# A minibinder against an ECF sigma-24 subunit

A phenylalanine at the end of a target helix, next to a loop tryptophan, was the landmark of this binding site. The site also offered aliphatic side chains, arginines and glutamates. The target was an ECF-subfamily sigma-24 subunit of RNA polymerase from Pseudonocardiaceae, and its partner was a 71-residue minibinder.

Target sequence: MTPGDSDDHAAAFGEFYHRERTRLFRFAAVMSPHLDHESAVQEAFVRAWRNWPAIAPGARRAWLVKTIRNLLVDQARRVERPSEVTDEVVARSRILVQRQREAETWHELNSTLAAIARLPDRLRTALVLRFWDFDDGEIADVLGCGRDSVRRYVSEARAQVSATVGNSERRVRGSRRGKGTT

Starting binder: MTREQRNQRAAIRAILKARRRGGNPQDALIDVILDYGAVVSYDDLLSIAQYLRVYSDGFSDEELQAIYDAL

Here is the predicted structure of the unmutated complex.
């Protein structure tokens, strides 16, 4: 190894770290909101530094996403069930005229959040990465599947989210006429 | 920049991003959740979602960009 290779390694890693850190943190948080996802991301970057020359430049994002997923799975195994899982969806207590648009927004947001949280890990990973402009090859590499499966997973993920939100909208519409303040 | 200005910019950016992909307003909401859901408070997320409803209909891309730039 020549004297210049170590400096180039550090510079490339530093540029990659600053470019990708926020996105990878957000990925980890979406995948495991109740785990220590900051530590998982930090550990993944330590491993990427250690393995940097062995990871092809075009594969570095996918490698890190895969590594973070694995670290979060390992954390989940070591953490027994949290004594309290707080997914509080606060039901709106009332609808006022000036707050009706807020009530509909509140319901839509919570339905979409719940739908994403209930996606199987493979589907949720595919959805997140597709929305962040990972290409099919990168997503396939992360998931350990073929590229044609990636398109199917993204389509299924969107269908599941739409079905959940559509059901919620039907219930809200169906109850609207029967209520008044008396 | 105020908190409300940031939330408006986030919503407009999500709408423009979804439109570039041929997406719909639900795609903009998904994008907001994926980009901001772990970083901002729930109240901020709700505020961004409300601005999505405000800006999703009746504005061209050029109008939305002009509003974004003015914030």
């Amino acid at each position: 190894m020549t004297p210049g290779d170590s400096d180039d390694h550090a510079a490339a890693f530093g540029e990659f770290y600053h470019r990708e850190r926020t996105r990878l943190f957000r990925f980890a948080a979406v995948m495991s909101p109740h785990l220590d996802h900051e530590s998982a991301v930090q550990e993944a970057f330590v491993r990427a530094w250690r393995n940097w020359p062995a990871i092809a430049p075009g594969a570095r994002r996918a490698w890190l996403v895969k590594t973070i997923r694995n670290l979060l799975v390992d954390q989940a195994r070591r953490v027994e069930r949290p004594s309290e899982v707080t997914d509080e969806v606060v039901a709106r207590s009332r609808i006022l005229v000036q707050r009706q648009r807020e009530a509909e927004t509140w319901h839509e947001l919570n339905s979409t959040l719940a739908a994403i949280a209930r996606l199987p890990d493979r589907l949720r990973t595919a959805l997140v990465l597709r929305f962040w402009d990972f290409d099919d090859g990168e997503i396939a590499d992360v998931l350990g599947c073929g590229r044609d499966s990636v398109r199917r997973y993204v389509s299924e993920a969107r269908a599941q989210v739409s079905a959940t939100v559509g059901n919620s909208e039907r219930r809200v519409r169906g109850s609207r006429r029967g209520k008044g303040t008396t | 920049m105020t908190r409300e200005q940031r939330n408006q910019r986030a919503a407009i950016r999500a709408i423009l991003k979804a439109r570039r992909r041929g997406g719909n307003p639900q795609d903009a909401l998904i994008d907001v959740i994926l980009d901001y859901g772990a970083v901002v408070s729930y109240d901020d997320l709700l505020s961004i979602a409300q601005y999505l409803r405000v800006y999703s209909d009746g504005f061209s891309d050029e109008e939305l960009q002009a509003i974004y730039d003015a914030l």

All structures and binding outcomes described here were predicted by computer rather than measured.

In the starting model, binder helix 2 lay against target L109, T112 and F131, while helix 3 met target T105, W106 and L109. Each trial mutated the running best and was compared with it.

## Trial 1: Q to R at position 50, R to H at position 53

These helix 3 mutations left predicted affinity about level and were not kept. Binder R50 left target T105 for a salt bridge with E102, while H53 replaced the old bridges to target E104 and E108 with a hydrogen bond to E108. The binder also shifted, and gains may have offset losses.

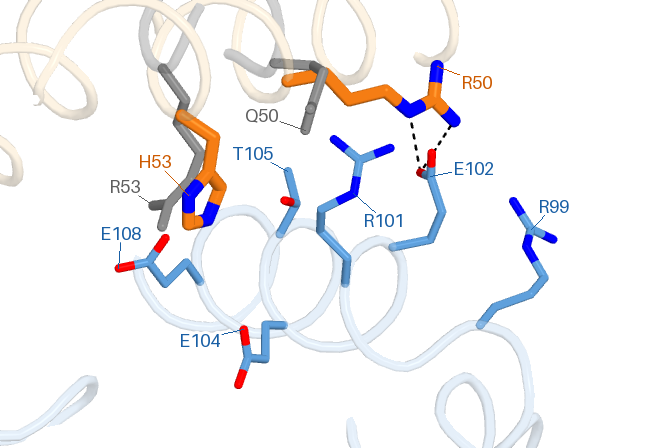
Q to R at position 50 and R to H at position 53, with old side chains gray, new ones orange, and target residues including E102, E104, T105 and E108 blue. Only one of the repeated predictions is pictured each time, with dashes for its possible hydrogen bonds; some don't hold up in repeat predictions, and the text doesn't count them.

## Trial 2: D to L at position 27

Leucine at this helix 2 position caused a large predicted loss. Binder D27 had rested against target F131 and paired with R158, whereas the variant could not be placed reliably. Removing a charged partner of that arginine was a plausible cause.

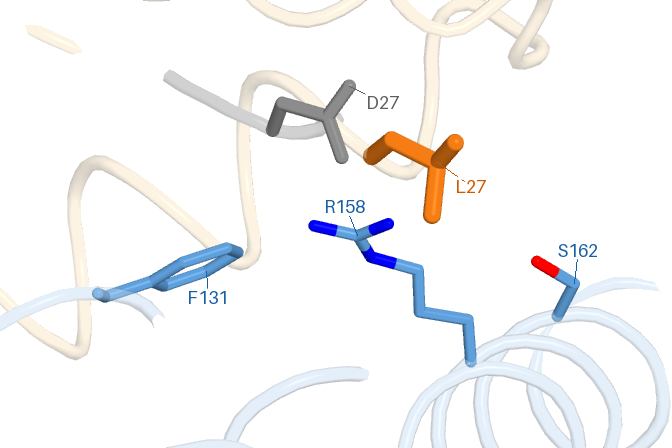
D to L at position 27, with target F131, R158 and S162.

## Trial 3: A to H at position 49, Q to Y at position 50

The calculation disfavored this helix 3 pair. Binder A49 had only grazed target T105, but histidine pressed against T105, E108 and L109 and hydrogen-bonded to E108. Binder Y50 gave up glutamine's packing on target T105 and merely brushed R101. Added contacts did not ensure improvement, and either mutation could have been responsible.

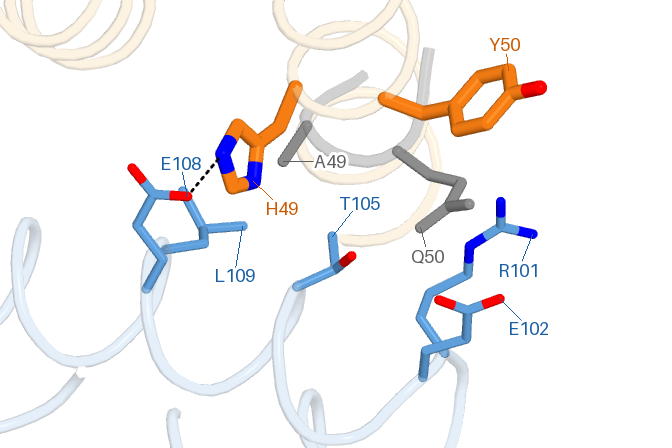
A to H at position 49 and Q to Y at position 50, with target R101, T105, E108 and L109.

## Trial 4: N to D at position 24

Aspartate in the loop before helix 2 was predicted to stabilize the complex, and it entered the running best. Binder N24 had lacked a steady partner, but D24 formed a salt bridge with target R158. The two side chains are similar in size, so the new charge probably supplied the gain.

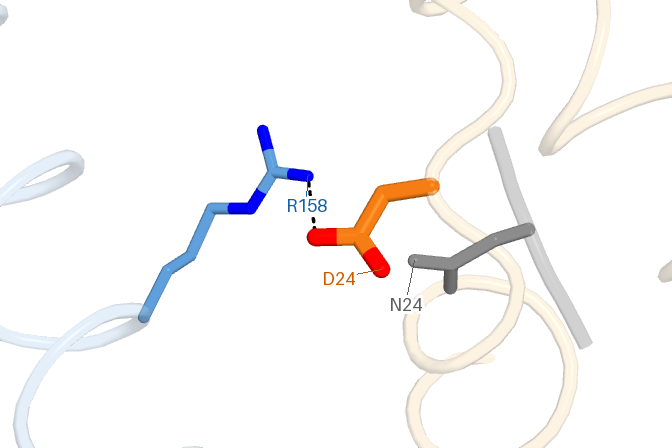
N to D at position 24, with target R158.

## Trial 5: D to E at position 27, Y to S at position 42

Predicted affinity fell with this pair. Binder E27 preserved the contact with target F131 and the bridge to R158. On helix 3, however, S42 lost tyrosine's packing against target W106, L109 and N110 and its hydrogen bond to N110. The missing ring seemed the likelier cause, although neither mutation was tested alone.

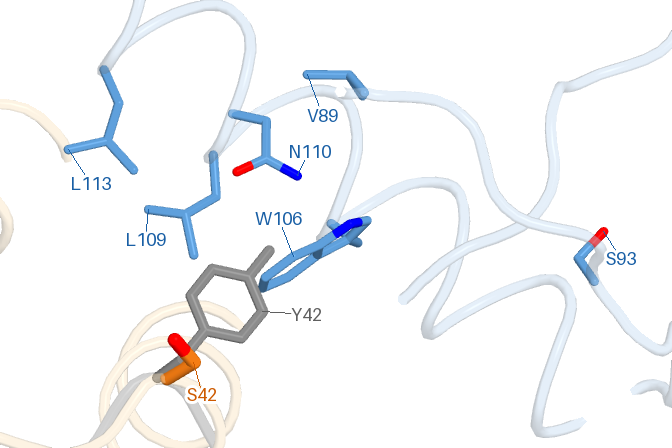
Y to S at position 42, with target W106, L109 and N110.

## Trial 6: Q to L at position 26, L to F at position 34

Together, these helix 2 mutations gave a predicted gain, and both were carried forward. Binder L26 surrendered a hydrogen bond to target S162 but extended its packing from V161 and S162 to V165. Binder F34 retained leucine's contacts with target V30, V128 and F131 and also reached I116, L127 and W132. Fuller nonpolar packing probably helped, though the credit could not be divided.

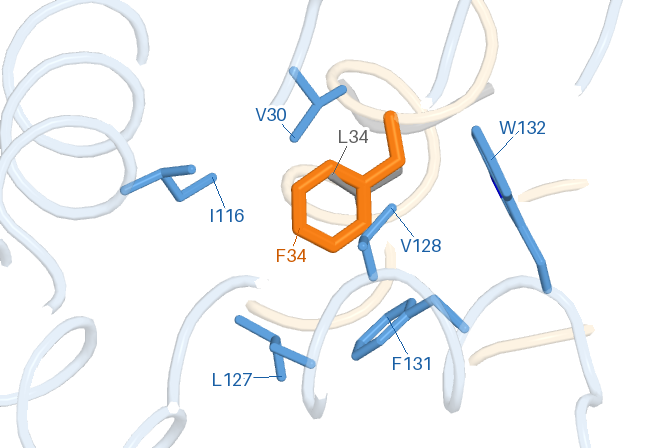
L to F at position 34, with target V30, I116, L127, V128, F131 and W132.

## Trial 7: L to N at position 26

Asparagine here was predicted to destabilize the complex. Binder L26 had covered target V161, S162 and V165, while N26 found no lasting contact. A short polar amide apparently suited these valines less well than leucine did.

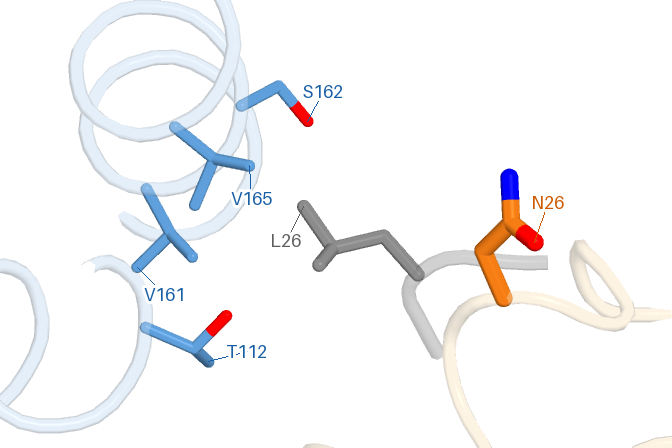
L to N at position 26, with target V161, S162 and V165.

## Trial 8: L to K at position 45

Lysine at this helix 3 position was strongly disfavored by the calculation. Like leucine, it touched target L109, so the cost may have come from placing a charge in nonpolar surroundings. Elsewhere, binder K17, V39 and D43 lost their respective contacts with target F131, R26 and R94.

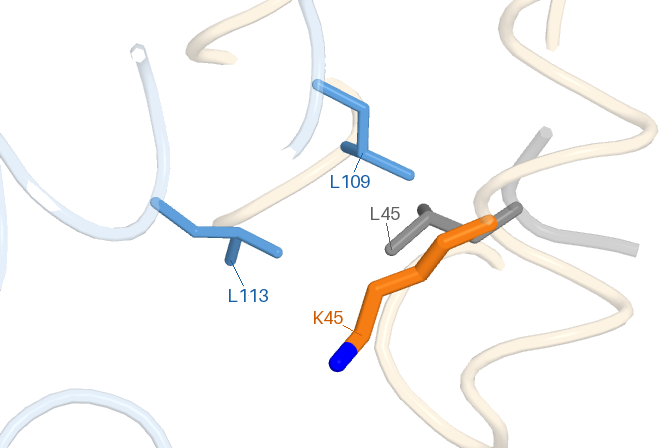
L to K at position 45, with target L109 and L113.

## Trial 9: L to Y at position 46

Tyrosine at the next position brought a predicted loss. It met target T105, W106 and L109 just as leucine had, while the bridge from binder D43 to target R94 disappeared. These contacts did not clearly explain the result.

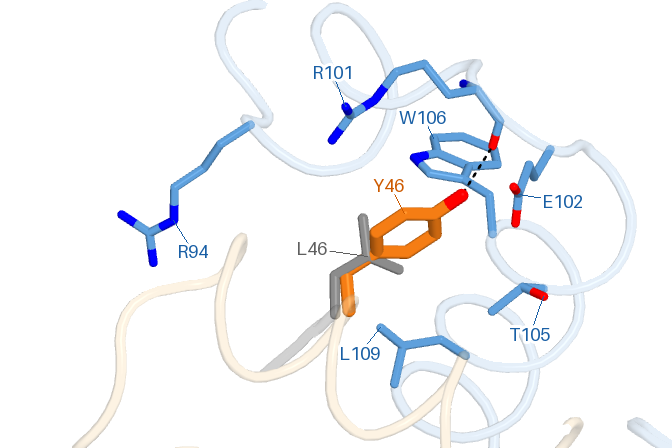
L to Y at position 46, with target R94, T105, W106 and L109.

## Trial 10: V to I at position 39

The calculation was essentially indifferent to isoleucine in this loop, so valine stayed. Both leaned on target R26. The bridge from binder D43 to target R94 vanished here too, suggesting that its loss alone explained little in other trials.

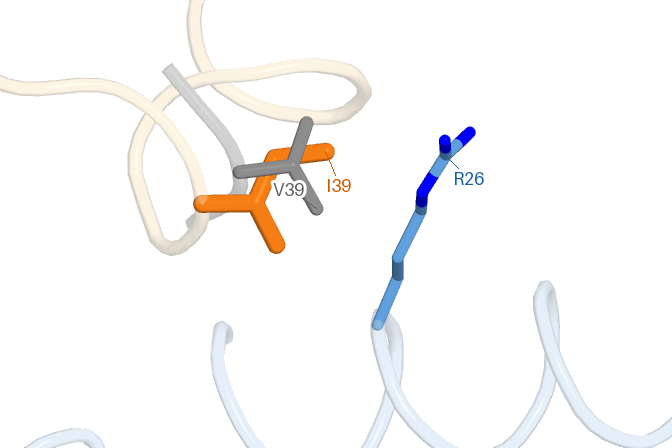
V to I at position 39, with target R26.

## Trial 11: L to S at position 29, I to A at position 33

Predicted affinity fell sharply when both helix 2 side chains were shortened. Binder L29 and I33 had together covered target E108, L109, T112, L113 and I116. Of these, serine reached only T112 and alanine only L113. Binder Y42 also lost its hydrogen bond to target N110. The pair probably hollowed out the hydrophobic center of the interface.

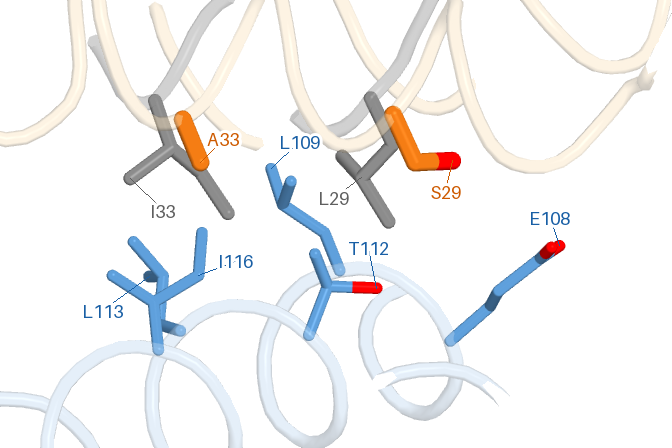
L to S at position 29 and I to A at position 33, with target E108, L109, T112, L113 and I116.

## Trial 12: L to R at position 26, A to D at position 38

These charged replacements were predicted to destabilize the complex. The binder's new arginine bridged to target E169 but lost leucine's contact with V161. In the loop, binder D38 settled against target A29, which alanine had scarcely reached. Either lost packing or a charge beside a nonpolar residue could have outweighed the new bridge.

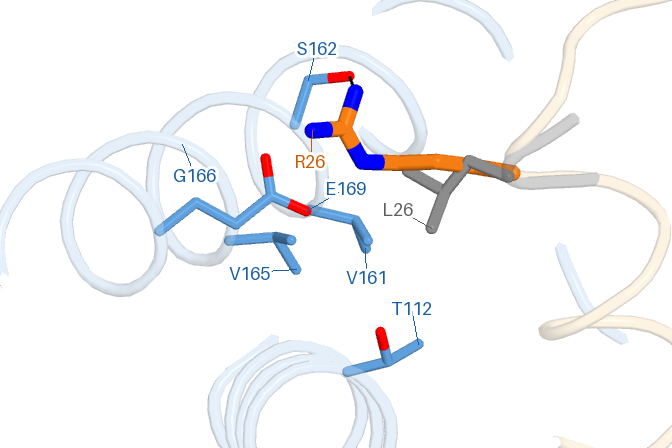
L to R at position 26, with target V161, S162, V165 and E169.

## Trial 13: K to I at position 17, D to E at position 27

A large predicted loss followed these mutations. On helix 1, binder I17 lost lysine's hydrogen bond to the backbone of target F131, while binder E27 again kept the bridge to target R158. Both variants carrying E27 had fared poorly, so its extra length remained a suspect alongside the missing hydrogen bond.

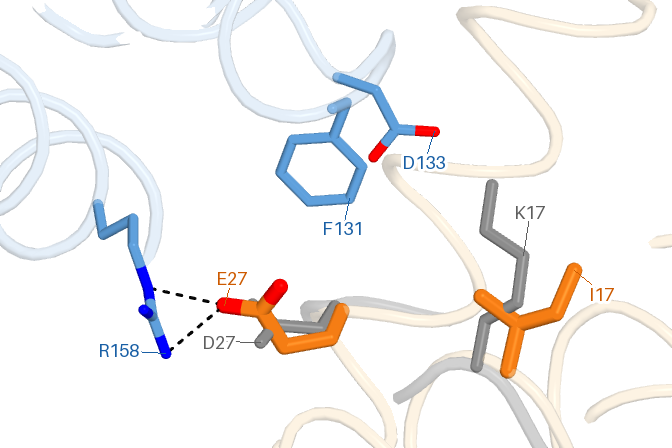
K to I at position 17 and D to E at position 27, with target F131, D133 and R158.

## Trial 14: I to K at position 30

The calculation heavily disfavored lysine at this helix 2 position. Binder I30 had nestled against target F131 and V161, and the variant yielded no dependable binding arrangement. Burying a charge against those nonpolar side chains was probably too costly.

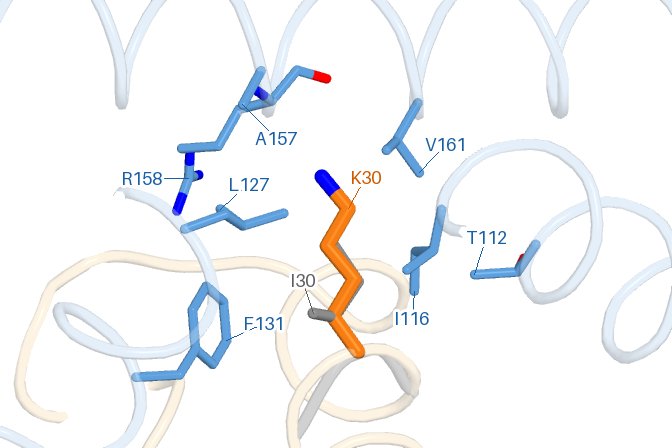
I to K at position 30, overlaid on the earlier design's pose, with target I116, L127, F131 and V161.

## Trial 15: P to R at position 25

Predicted affinity rose with arginine at the start of helix 2, and the variant became the running best. Proline had made no consistent contact, whereas binder R25 formed a salt bridge with target E108, the likely source of the gain. Binder L26 also reached target R158, although binder R53 lost its hydrogen bond to target T105.

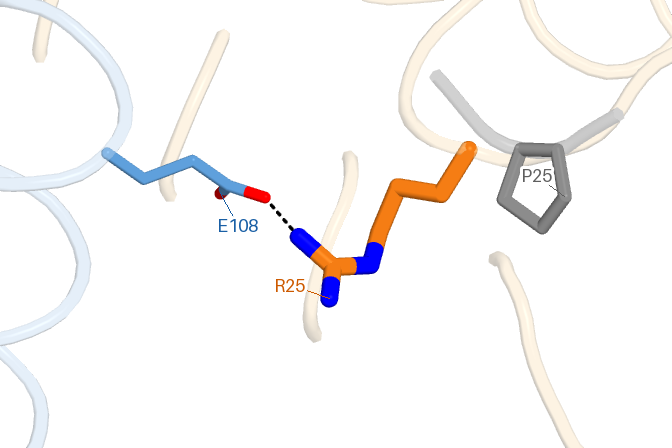
P to R at position 25, with target E108.

## Trial 16: D to N at position 35, Q to S at position 50

This pair made little predicted difference and was not retained. On helix 2, binder N35 kept the hydrogen bond to target W132 and added a backbone hydrogen bond with target R26. Binder S50 only skimmed target T105, suggesting that glutamine's packing and hydrogen bond there were dispensable.

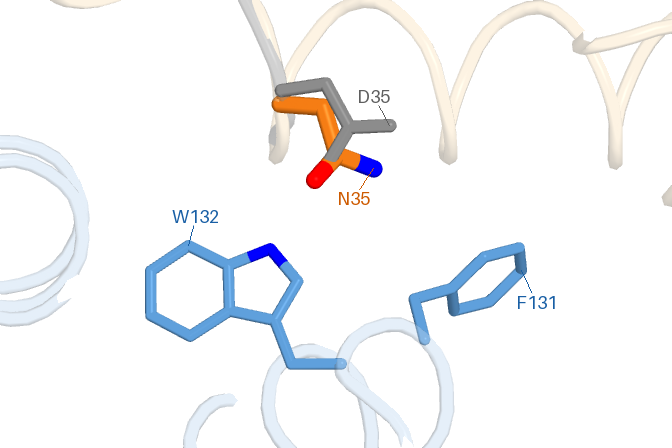
D to N at position 35, with target F131 and W132.

## Trial 17: F to E at position 34, Q to N at position 50

These mutations were predicted to destabilize the complex severely, and no trustworthy placement emerged. Binder F34 had filled the hydrophobic pocket around target V128 and F131, while binder Q50 had met target T105. A carboxylate in that pocket was the likelier cause, given the earlier tolerance at position 50, but it was not tested alone.

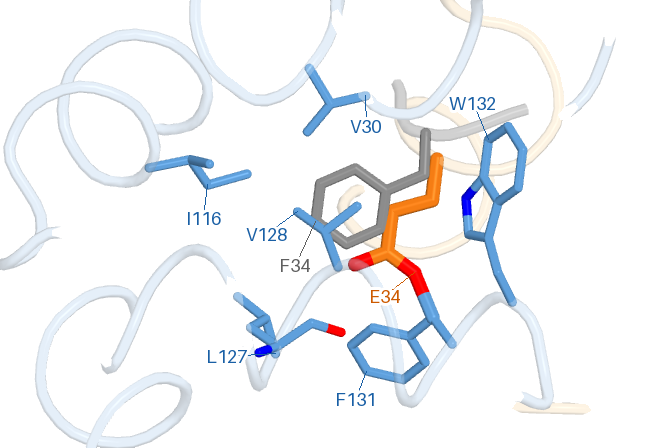
F to E at position 34, with target V30, I116, L127, V128, F131 and W132.

## Trial 18: D to N at position 35

Asparagine alone left predicted affinity nearly unchanged, so aspartate remained. The hydrogen bond to target W132 persisted and the backbone bond with target R26 reappeared, while binder R21 and F34 lost contacts with target F131 and W132, respectively. The negative charge seemed unnecessary here.

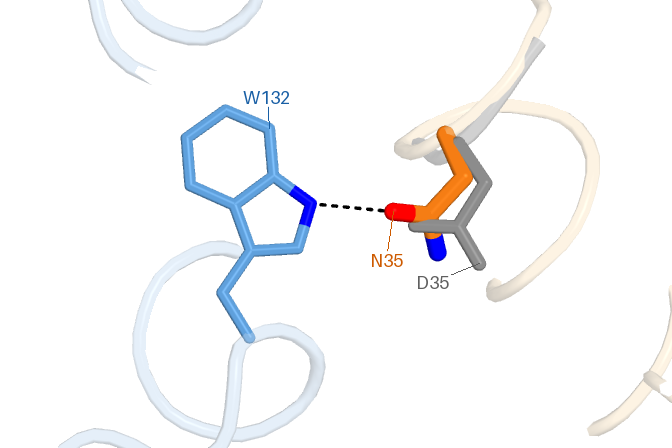
D to N at position 35, with target W132.

## The final design

The overall best came from trial 15 and combined N to D at position 24, P to R at position 25, Q to L at position 26 and L to F at position 34. Its interface was confidently modelled, and the calculation favored it far above the start.

Final binder: MTREQRNQRAAIRAILKARRRGGDRLDALIDVIFDYGAVVSYDDLLSIAQYLRVYSDGFSDEELQAIYDAL

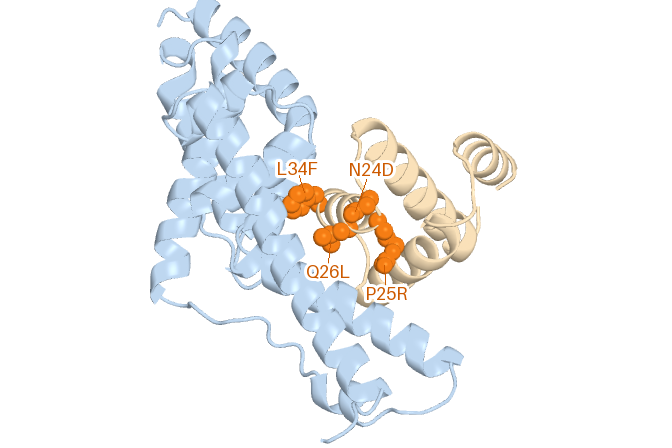
The whole final complex, with the target pale blue, the binder pale orange and the side chains that differ from the start as orange spheres.

## What this target wants from a binder

The predictions favored a hydrophobic face on binder helix 2: L26 against target V161, L29 and I33 along target L109 and T112, I30 against target F131, and an aromatic F34 in the adjoining pocket. On helix 3, they favored keeping binder Y42, L45 and L46 over the patch around target W106 and L109.

Around this core, the calculation preferred complementary charges, with binder D24 and D27 facing target R158 and binder R25 facing target E108. Binder positions 35 and 39 tolerated conservative mutations, and position 50 accepted arginine or serine in paired mutations.

The predictions argued against lysine at binder positions 30 and 45, leucine at 27, asparagine at 26 and tyrosine at 46. Paired mutations also cautioned, less directly, against charge at 26 or 34, smaller side chains at 29, 33 or 42, and lengthening D27 or replacing K17.